A tryptophan near the N terminus is the most distinctive residue of this site on translation initiation factor IF-2 subunit beta from a DPANN group archaeon. Beside it lie a largely hydrophobic helix and a patch of charged residues. All structures and binding effects here were computed, and only experiments could confirm them.

Target: MVWNYTYDEMLERVYSQLPVSSKEEVRFELPQIKSVLSGNKTVVSNLPQLASTFRRSVEHLLKFMLRELATTGEQKGSEFVFVGKFRQEFLQDKINKYAKEFVLCHQCGKPDTNLLKEAATTFLICEACGARESLRTLK

Starting design, a 90-residue minibinder: SSEEQAELLAFILKFEMMLRALRQRLIDMARMNPKLRKIFMRMIRKVIRNLRIVRRLRRMLQRMMKNGDEDPRMVRRIERRFMRTSRNGV

Folding the sequences together gives this model.
């Protein structure tokens, strides 16, 4: 028997059921970080929402950000405050780097992925194409 | 044959994985696009129904393979149902 149905074909069937004007609005796009400078610190207001869009824990995303910025920070309510003056564009570059390394499937590019830790190894599991790839573990 | 059962199981597992991925993607789309929530919820309900069917087919085939049951009539019945379901997955 022959069965070669793909995740892309499923997505196209979804898009075909939407108003034509809506097709581009529903496609996945990298989320935008929201930040403001406050004295010698940078306040990020949407880190939990970014983690949710990526289907990652806030802790994993935060660990990555602290290492990339070479700094420390603290949570204040729903906001995260990083020591240092970081422009939004610089933070956005780090968010995009996180997505490219830990979220987007390296085989098919889809964001439909999860991390699985087995022993000392972290795997990126793509549910759209079935790819499984080892990644570096964040400490 | 056992090879045909293994191939069919692989397709069923792949489609089940794809349906779970699509279900979550549709949930995200509905959240980000409130104007379209009704359309996405309809699709989500259909994906959930198809997941139930596919899981039942997977369990039936796995049980047959565990017991060494290669009844070609039952395997073909599972295959036909799977092909029909996958054609109309969303």

The binder's first helix ran from target M1 and W3, past Y7 and M10, to D112 and R55. Its second helix met target V14, Q17 and L18, and its third also rested against M1 and W3.

## Variant 1: F15→Q and M18→F

In the binder's first helix, F15 touched target W3, Y5 and M10, while M18 touched Y5, T6, Y7 and M10. With both replaced, predicted affinity was higher, and this became the best design so far.

Q15 kept only target W3, but F18 reached W3, T6, Y7, M10 and A128. Binder R20 also gained a salt bridge to target E127, and binder A21 a backbone hydrogen bond to target Y7. The broad ring may have filled this hollow better, though the pair alone could not settle the credit.

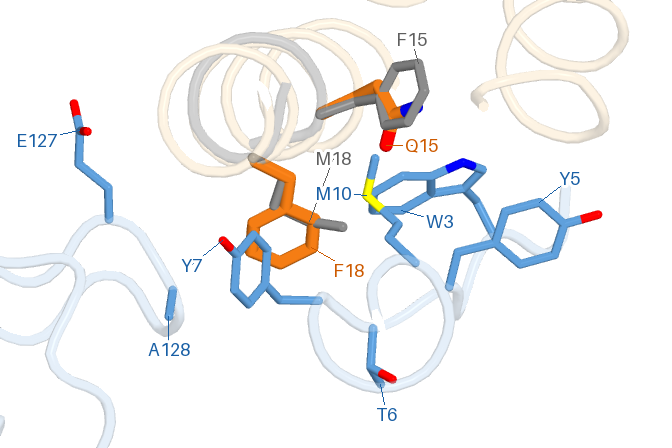
M18→F and F15→Q near target W3, Y7, M10 and A128, with old side chains gray, new ones orange and target residues blue. Dashes in these pictures mark polar contacts in a single prediction; some don't hold up in repeat predictions, and the text doesn't count them.

## Variant 2: F11→V and E79→F

Binder F11 lay against target M1 and W3, and E79, in the third helix, against M1. The predicted effect was neutral, and neither replacement was kept. V11 retained W3 and F79 touched M1, so either both positions were tolerant or the changes offset each other.

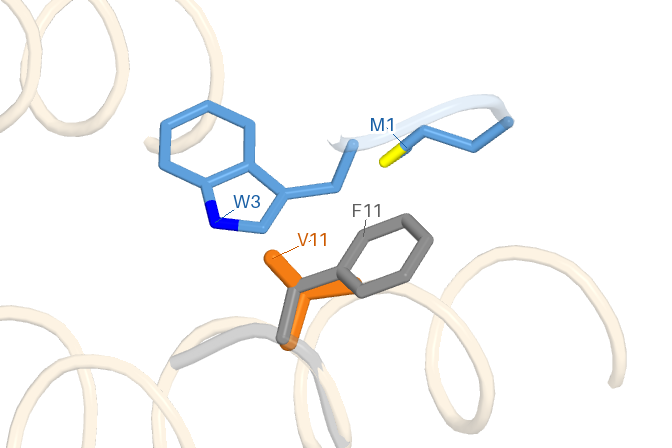
F11→V beside target M1 and W3.

## Variant 3: D28→K

Binder D28 formed a salt bridge with target R55. The lysine variant was expected to be a much weaker binder. K28 found no lasting partner, and the bridge from binder R20 to target E127 also disappeared. Charge reversal probably turned attraction to R55 into repulsion.

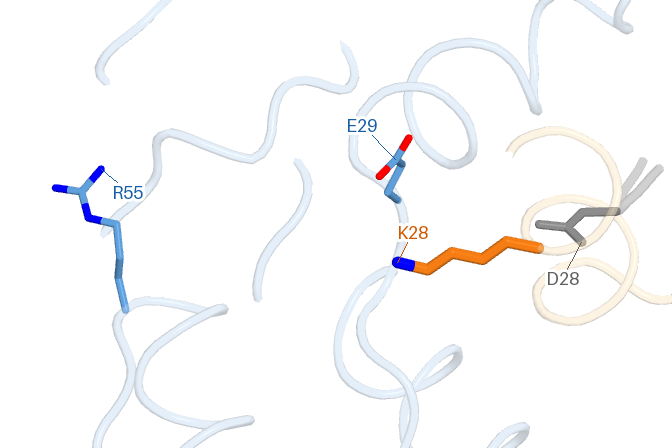
D28→K with target E29 and R55.

## Variant 4: F11→N and F18→Q

Both rings, binder F11 on target M1 and W3 and binder F18 in the hollow by Y7 and M10, gave way to amides. Predicted affinity was far lower. N11 touched only W3. Q18 kept Y7 and M10 and hydrogen-bonded to the target's A128 backbone, which apparently did not repay the combined loss of nonpolar surface.

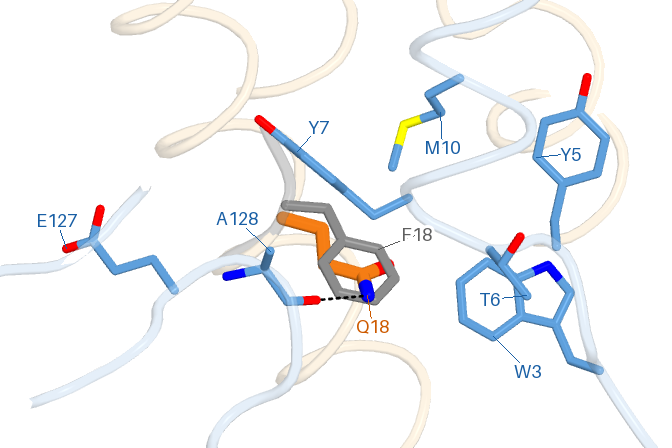
F18→Q among target W3, Y7, M10 and A128.

## Variant 5: R25→K

Binder R25 rested on target L11 and P111 and formed a salt bridge with D112, despite the like charge of R55 nearby. With lysine, the design was less likely to bind, by the model. K25 kept L11 and the bridge but lost P111, suggesting that arginine's reach and flat guanidinium group mattered beyond its charge.

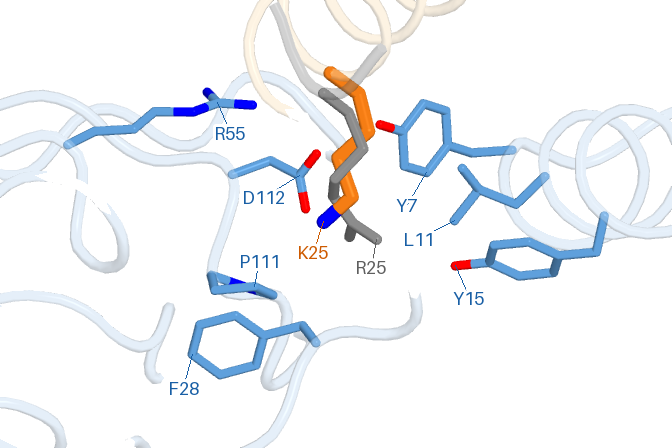
R25→K near target L11, R55, P111 and D112.

## Variant 6: F18→L and M43→E

Binder F18 spanned the hollow from target W3 to A128, and M43, in the second helix, covered target V14 and Q17. The predicted effect was strongly negative. L18 touched only M10, and E43 only V14. A smaller side chain in the hollow and a charge against valine could each have contributed.

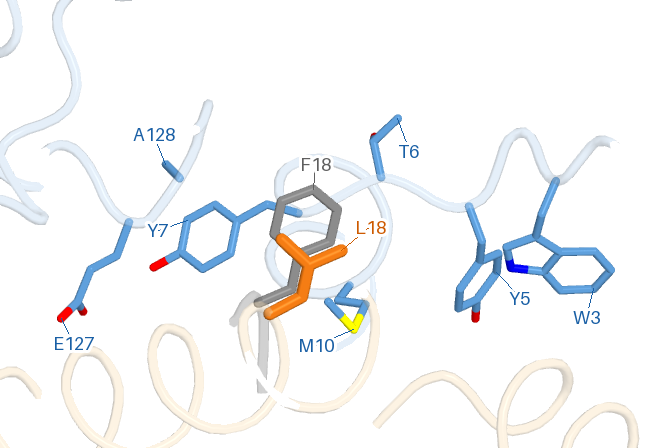
F18→L near target W3, Y7, M10 and A128.

## Variant 7: F18→M

This replacement restored methionine where binder F18 touched target W3, T6, Y7, M10 and A128, leaving Q15 in place. The result was expected to be a far weaker binder.

M18 missed A128, and the links from binder R20 and A21 to target E127 and Y7 vanished. This isolated the value of F18 and suggested that it drove the gain in variant 1, perhaps because its rigid ring seated the neighboring stretch of helix.

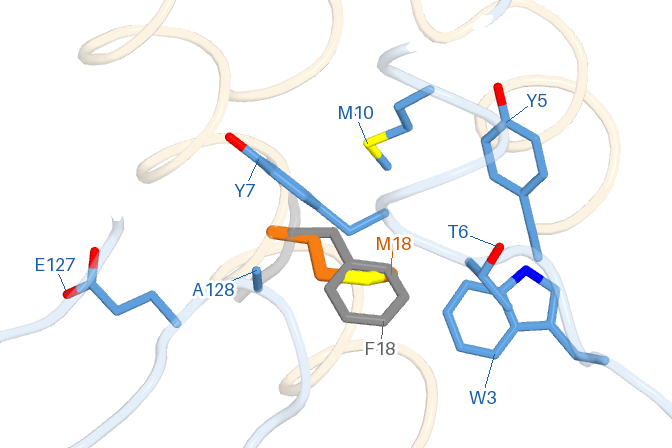
F18→M among target W3, T6, Y7, M10 and A128.

## Variant 8: L22→S and S86→I

Binder L22 sat on target Y7 and M10, while S86, in the third helix, touched and hydrogen-bonded to target W3. By the model, this variant was much less likely to bind, and it could not be placed reliably on the target. Serine removed hydrophobic bulk and isoleucine removed a hydroxyl, but their effects could not be separated.

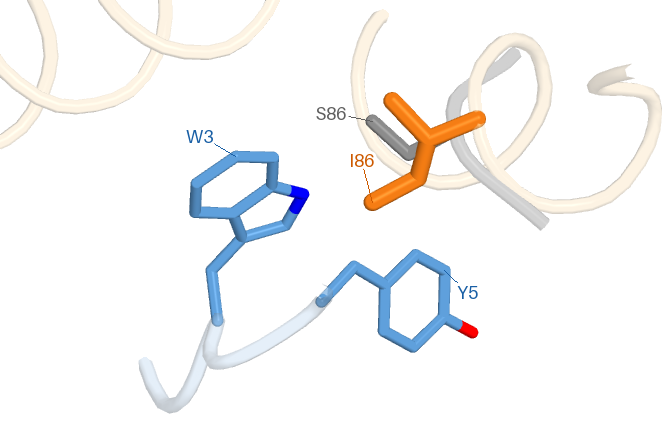
S86→I near target W3 and Y5, with the variant superimposed on the earlier design's pose.

## Variant 9: F11→Y

A hydroxyl was added to binder F11, the ring against target M1 and W3. Predicted affinity was essentially unchanged, so F11 stayed. Y11 kept both neighbors and added target V2, but extra contact at this probably flexible terminus seemed to be worth little.

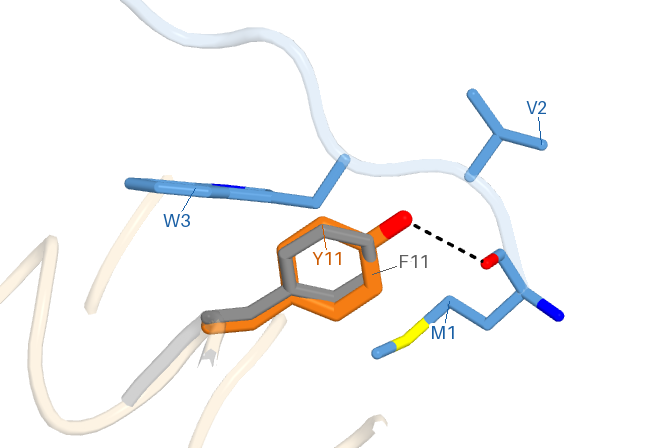
F11→Y with target M1, V2 and W3.

## Variant 10: F11→A and N33→Y

Binder F11 covered target M1 and W3, whereas N33, in a loop, only grazed target E25 and V26. The predicted effect was negative. Y33 settled against both and hydrogen-bonded to the E25 backbone, while A11 kept only W3. Binder R20 and A21 lost their polar links to the target, so the helix may have shifted, though either replacement could have been responsible.

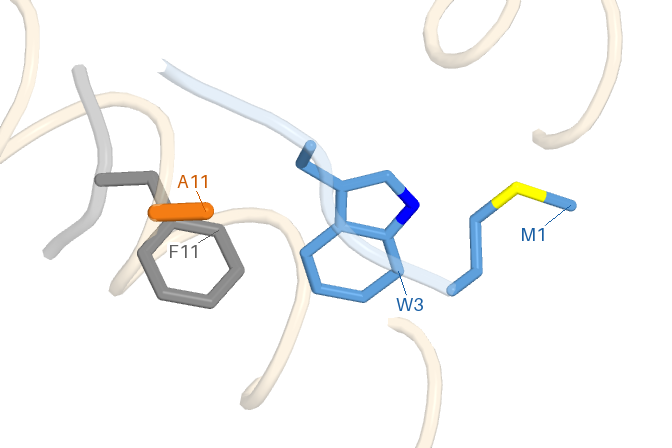
F11→A beside target M1 and W3.

## Variant 11: R25→F

An aromatic ring replaced binder R25, which touched target L11 and P111 and paired with D112. Predicted affinity was much lower, and no dependable binding arrangement emerged. Phenylalanine offered nonpolar surface but presumably left D112 without its partner.

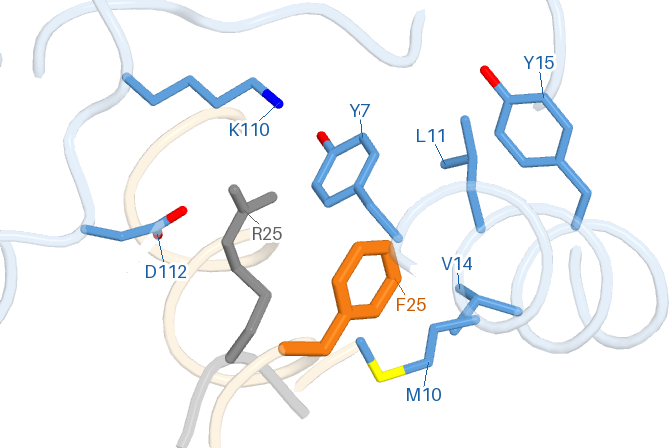
R25→F near target Y7, L11, Y15 and D112.

## Variant 12: M17→N and F18→H

Binder M17 lay on target E127 and G130, next to F18 in its hollow. This variant was expected to be a much weaker binder. N17 made no persistent contact, and H18 kept only target Y7 and M10. The smaller, more polar ring probably filled the hollow poorly, although losing M17 may also have counted.

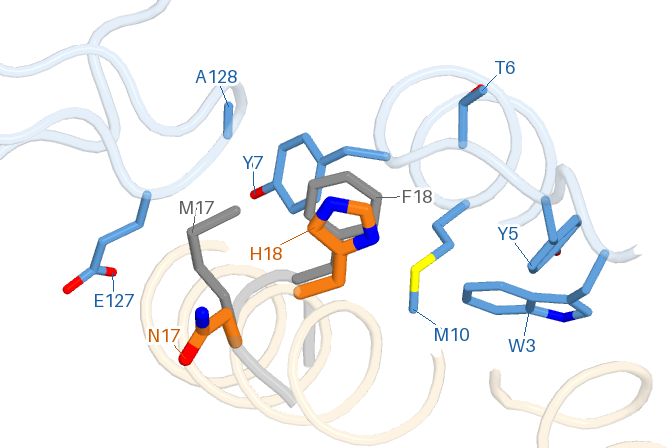
F18→H and M17→N near target Y7, M10, E127 and A128.

## Variant 13: R20→K

Binder R20 formed the salt bridge to target E127. With lysine, the design was about as likely to bind, by the model, and R20 was retained. K20 had no stable target partner, so the bridge looked dispensable. Its loss in other variants was probably more a symptom than a cause.

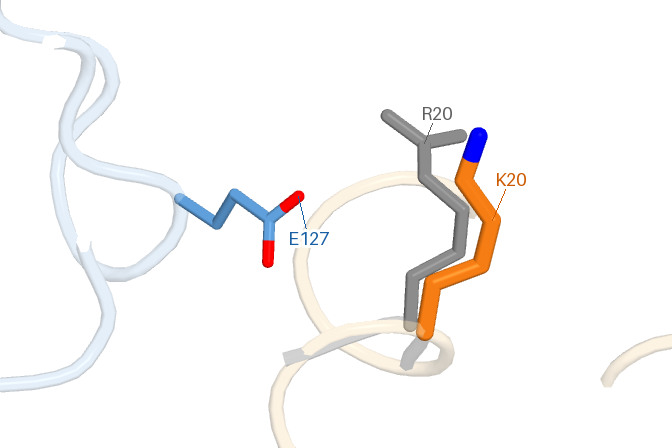
R20→K beside target E127.

## Variant 14: R25→P

Proline took the place of binder R25, in mid-helix against target L11, P111 and D112. The predicted effect was strongly negative, and the model found no convincing complex. Besides removing the charge, proline lacks a backbone NH and may have distorted the main binding helix.

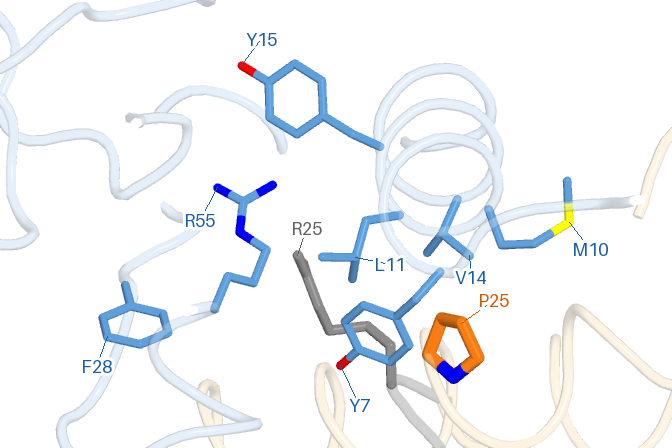
R25→P near target Y7, L11, Y15 and R55.

## Variant 15: D28→Q

Binder D28, the salt-bridge partner of target R55, became a neutral amide. Predicted affinity was lower, though less severely than with lysine. Q28 hydrogen-bonded to R55 and to the target backbone at S52 and T53, yet these bonds apparently could not replace the charge. The predicted order of acid, neutral, then base fitted an electrostatic explanation.

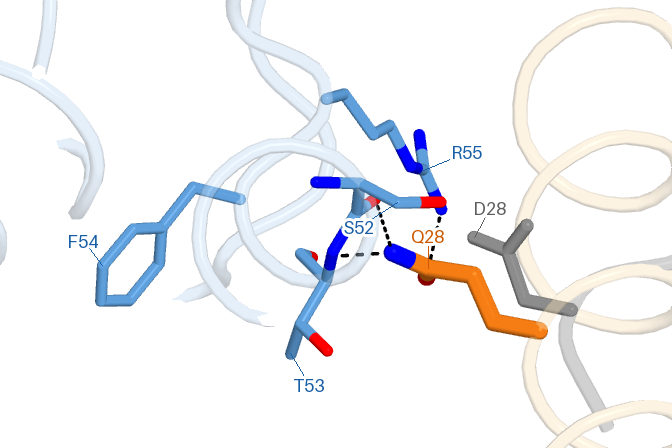
D28→Q with target S52, T53 and R55.

## Variant 16: Q15→L and F18→M

Binder Q15 touched target W3, and F18 filled the adjoining hollow. The pair was far less likely to bind, by the model, and its position on the target was uncertain. F18→M alone had already carried a large predicted cost. Leucine did not rescue it and may have unsettled the complex further.

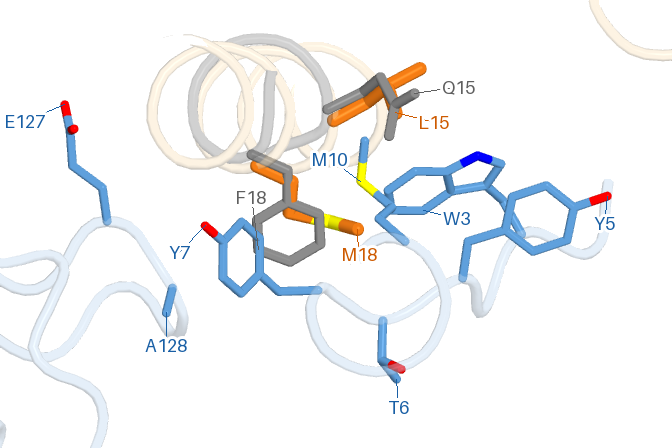
F18→M and Q15→L near target W3, Y7 and M10, with the variant overlaid on the earlier design's pose.

## Variant 17: L8→V

Binder L8, early in the first helix, touched only target M1. Shortening it had no clear predicted effect, and it stayed leucine. V8 no longer held M1, nor did binder F11, again suggesting that this edge contributed little.

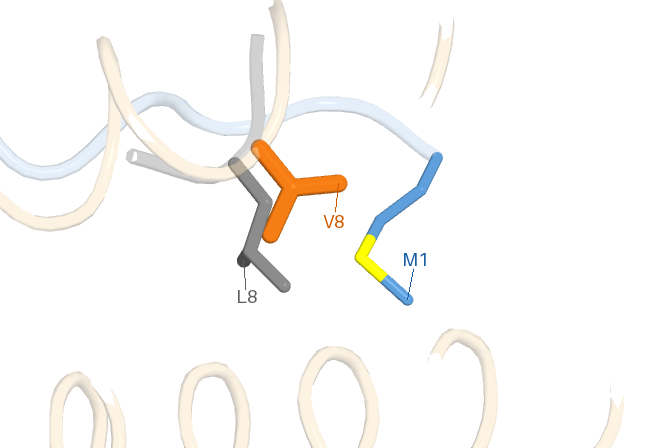
L8→V beside target M1.

## Variant 18: A21→L

Binder A21 nestled against target Y7 and E127, with a backbone hydrogen bond to Y7. The leucine variant was expected to be a weaker binder. L21 touched both residues but lost the bond, while binder M17 left target E127 and G130, and binder F18 left target A128. The added bulk probably wedged the surfaces apart.

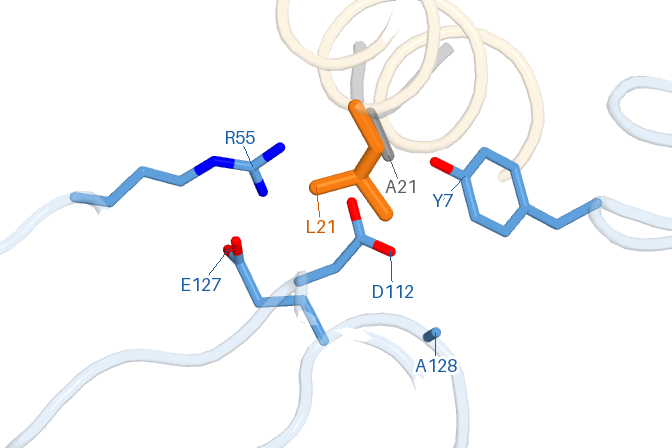
A21→L near target Y7, D112, E127 and A128.

## Variant 19: A21→G

This replacement removed the methyl group of binder A21 from against target Y7 and E127. The predicted effect was positive, making this the best design so far.

G21 made backbone hydrogen bonds to both residues, and binder L22 traded its packing on Y7 for a backbone hydrogen bond to it. Glycine usually destabilizes helices, but here it probably allowed a closer approach, consistent with the leucine result.

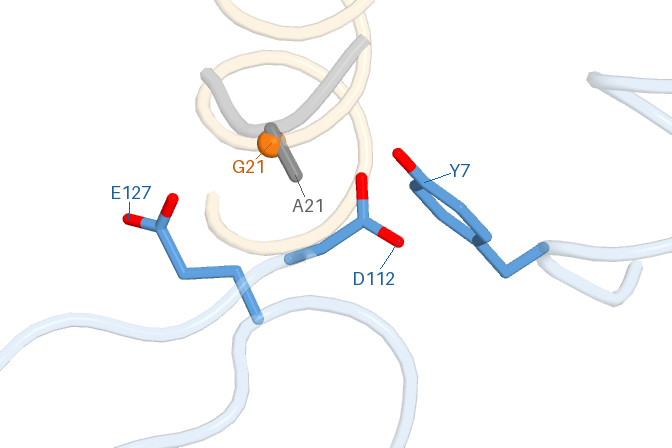
A21→G with target Y7, D112 and E127.

## What the target wants

The overall best design carried F15→Q, M18→F and A21→G. It had a confidently modelled interface and far higher predicted affinity than the start.

Final design: SSEEQAELLAFILKQEMFLRGLRQRLIDMARMNPKLRKIFMRMIRKVIRNLRIVRRLRRMLQRMMKNGDEDPRMVRRIERRFMRTSRNGV

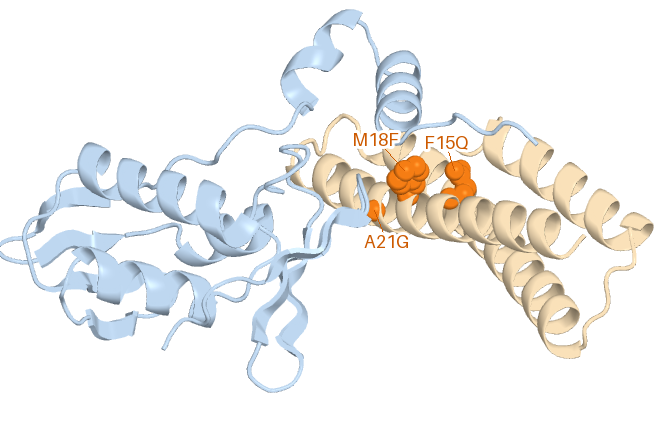
The final complex, with the target pale blue, the binder pale orange and side chains changed from the start as orange spheres.

The predictions favored four features on the binder's first helix: phenylalanine at 18 for the hollow by target Y7, M10 and A128; glycine at 21, bringing the backbone to Y7 and E127; arginine at 25 for L11, P111 and D112; and aspartate at 28 for R55. Binder M17, L22, M43 and S86 also contacted the target, but were changed only in pairs, so their individual worth remained uncertain, as did that of Q15. Conservative replacements at binder positions 8, 11 and 20 made little predicted difference.

The predictions disfavored a flexible or polar substitute at binder position 18, bulk at 21, the tested alternatives to arginine at 25, and a neutral or especially a positive side chain at 28.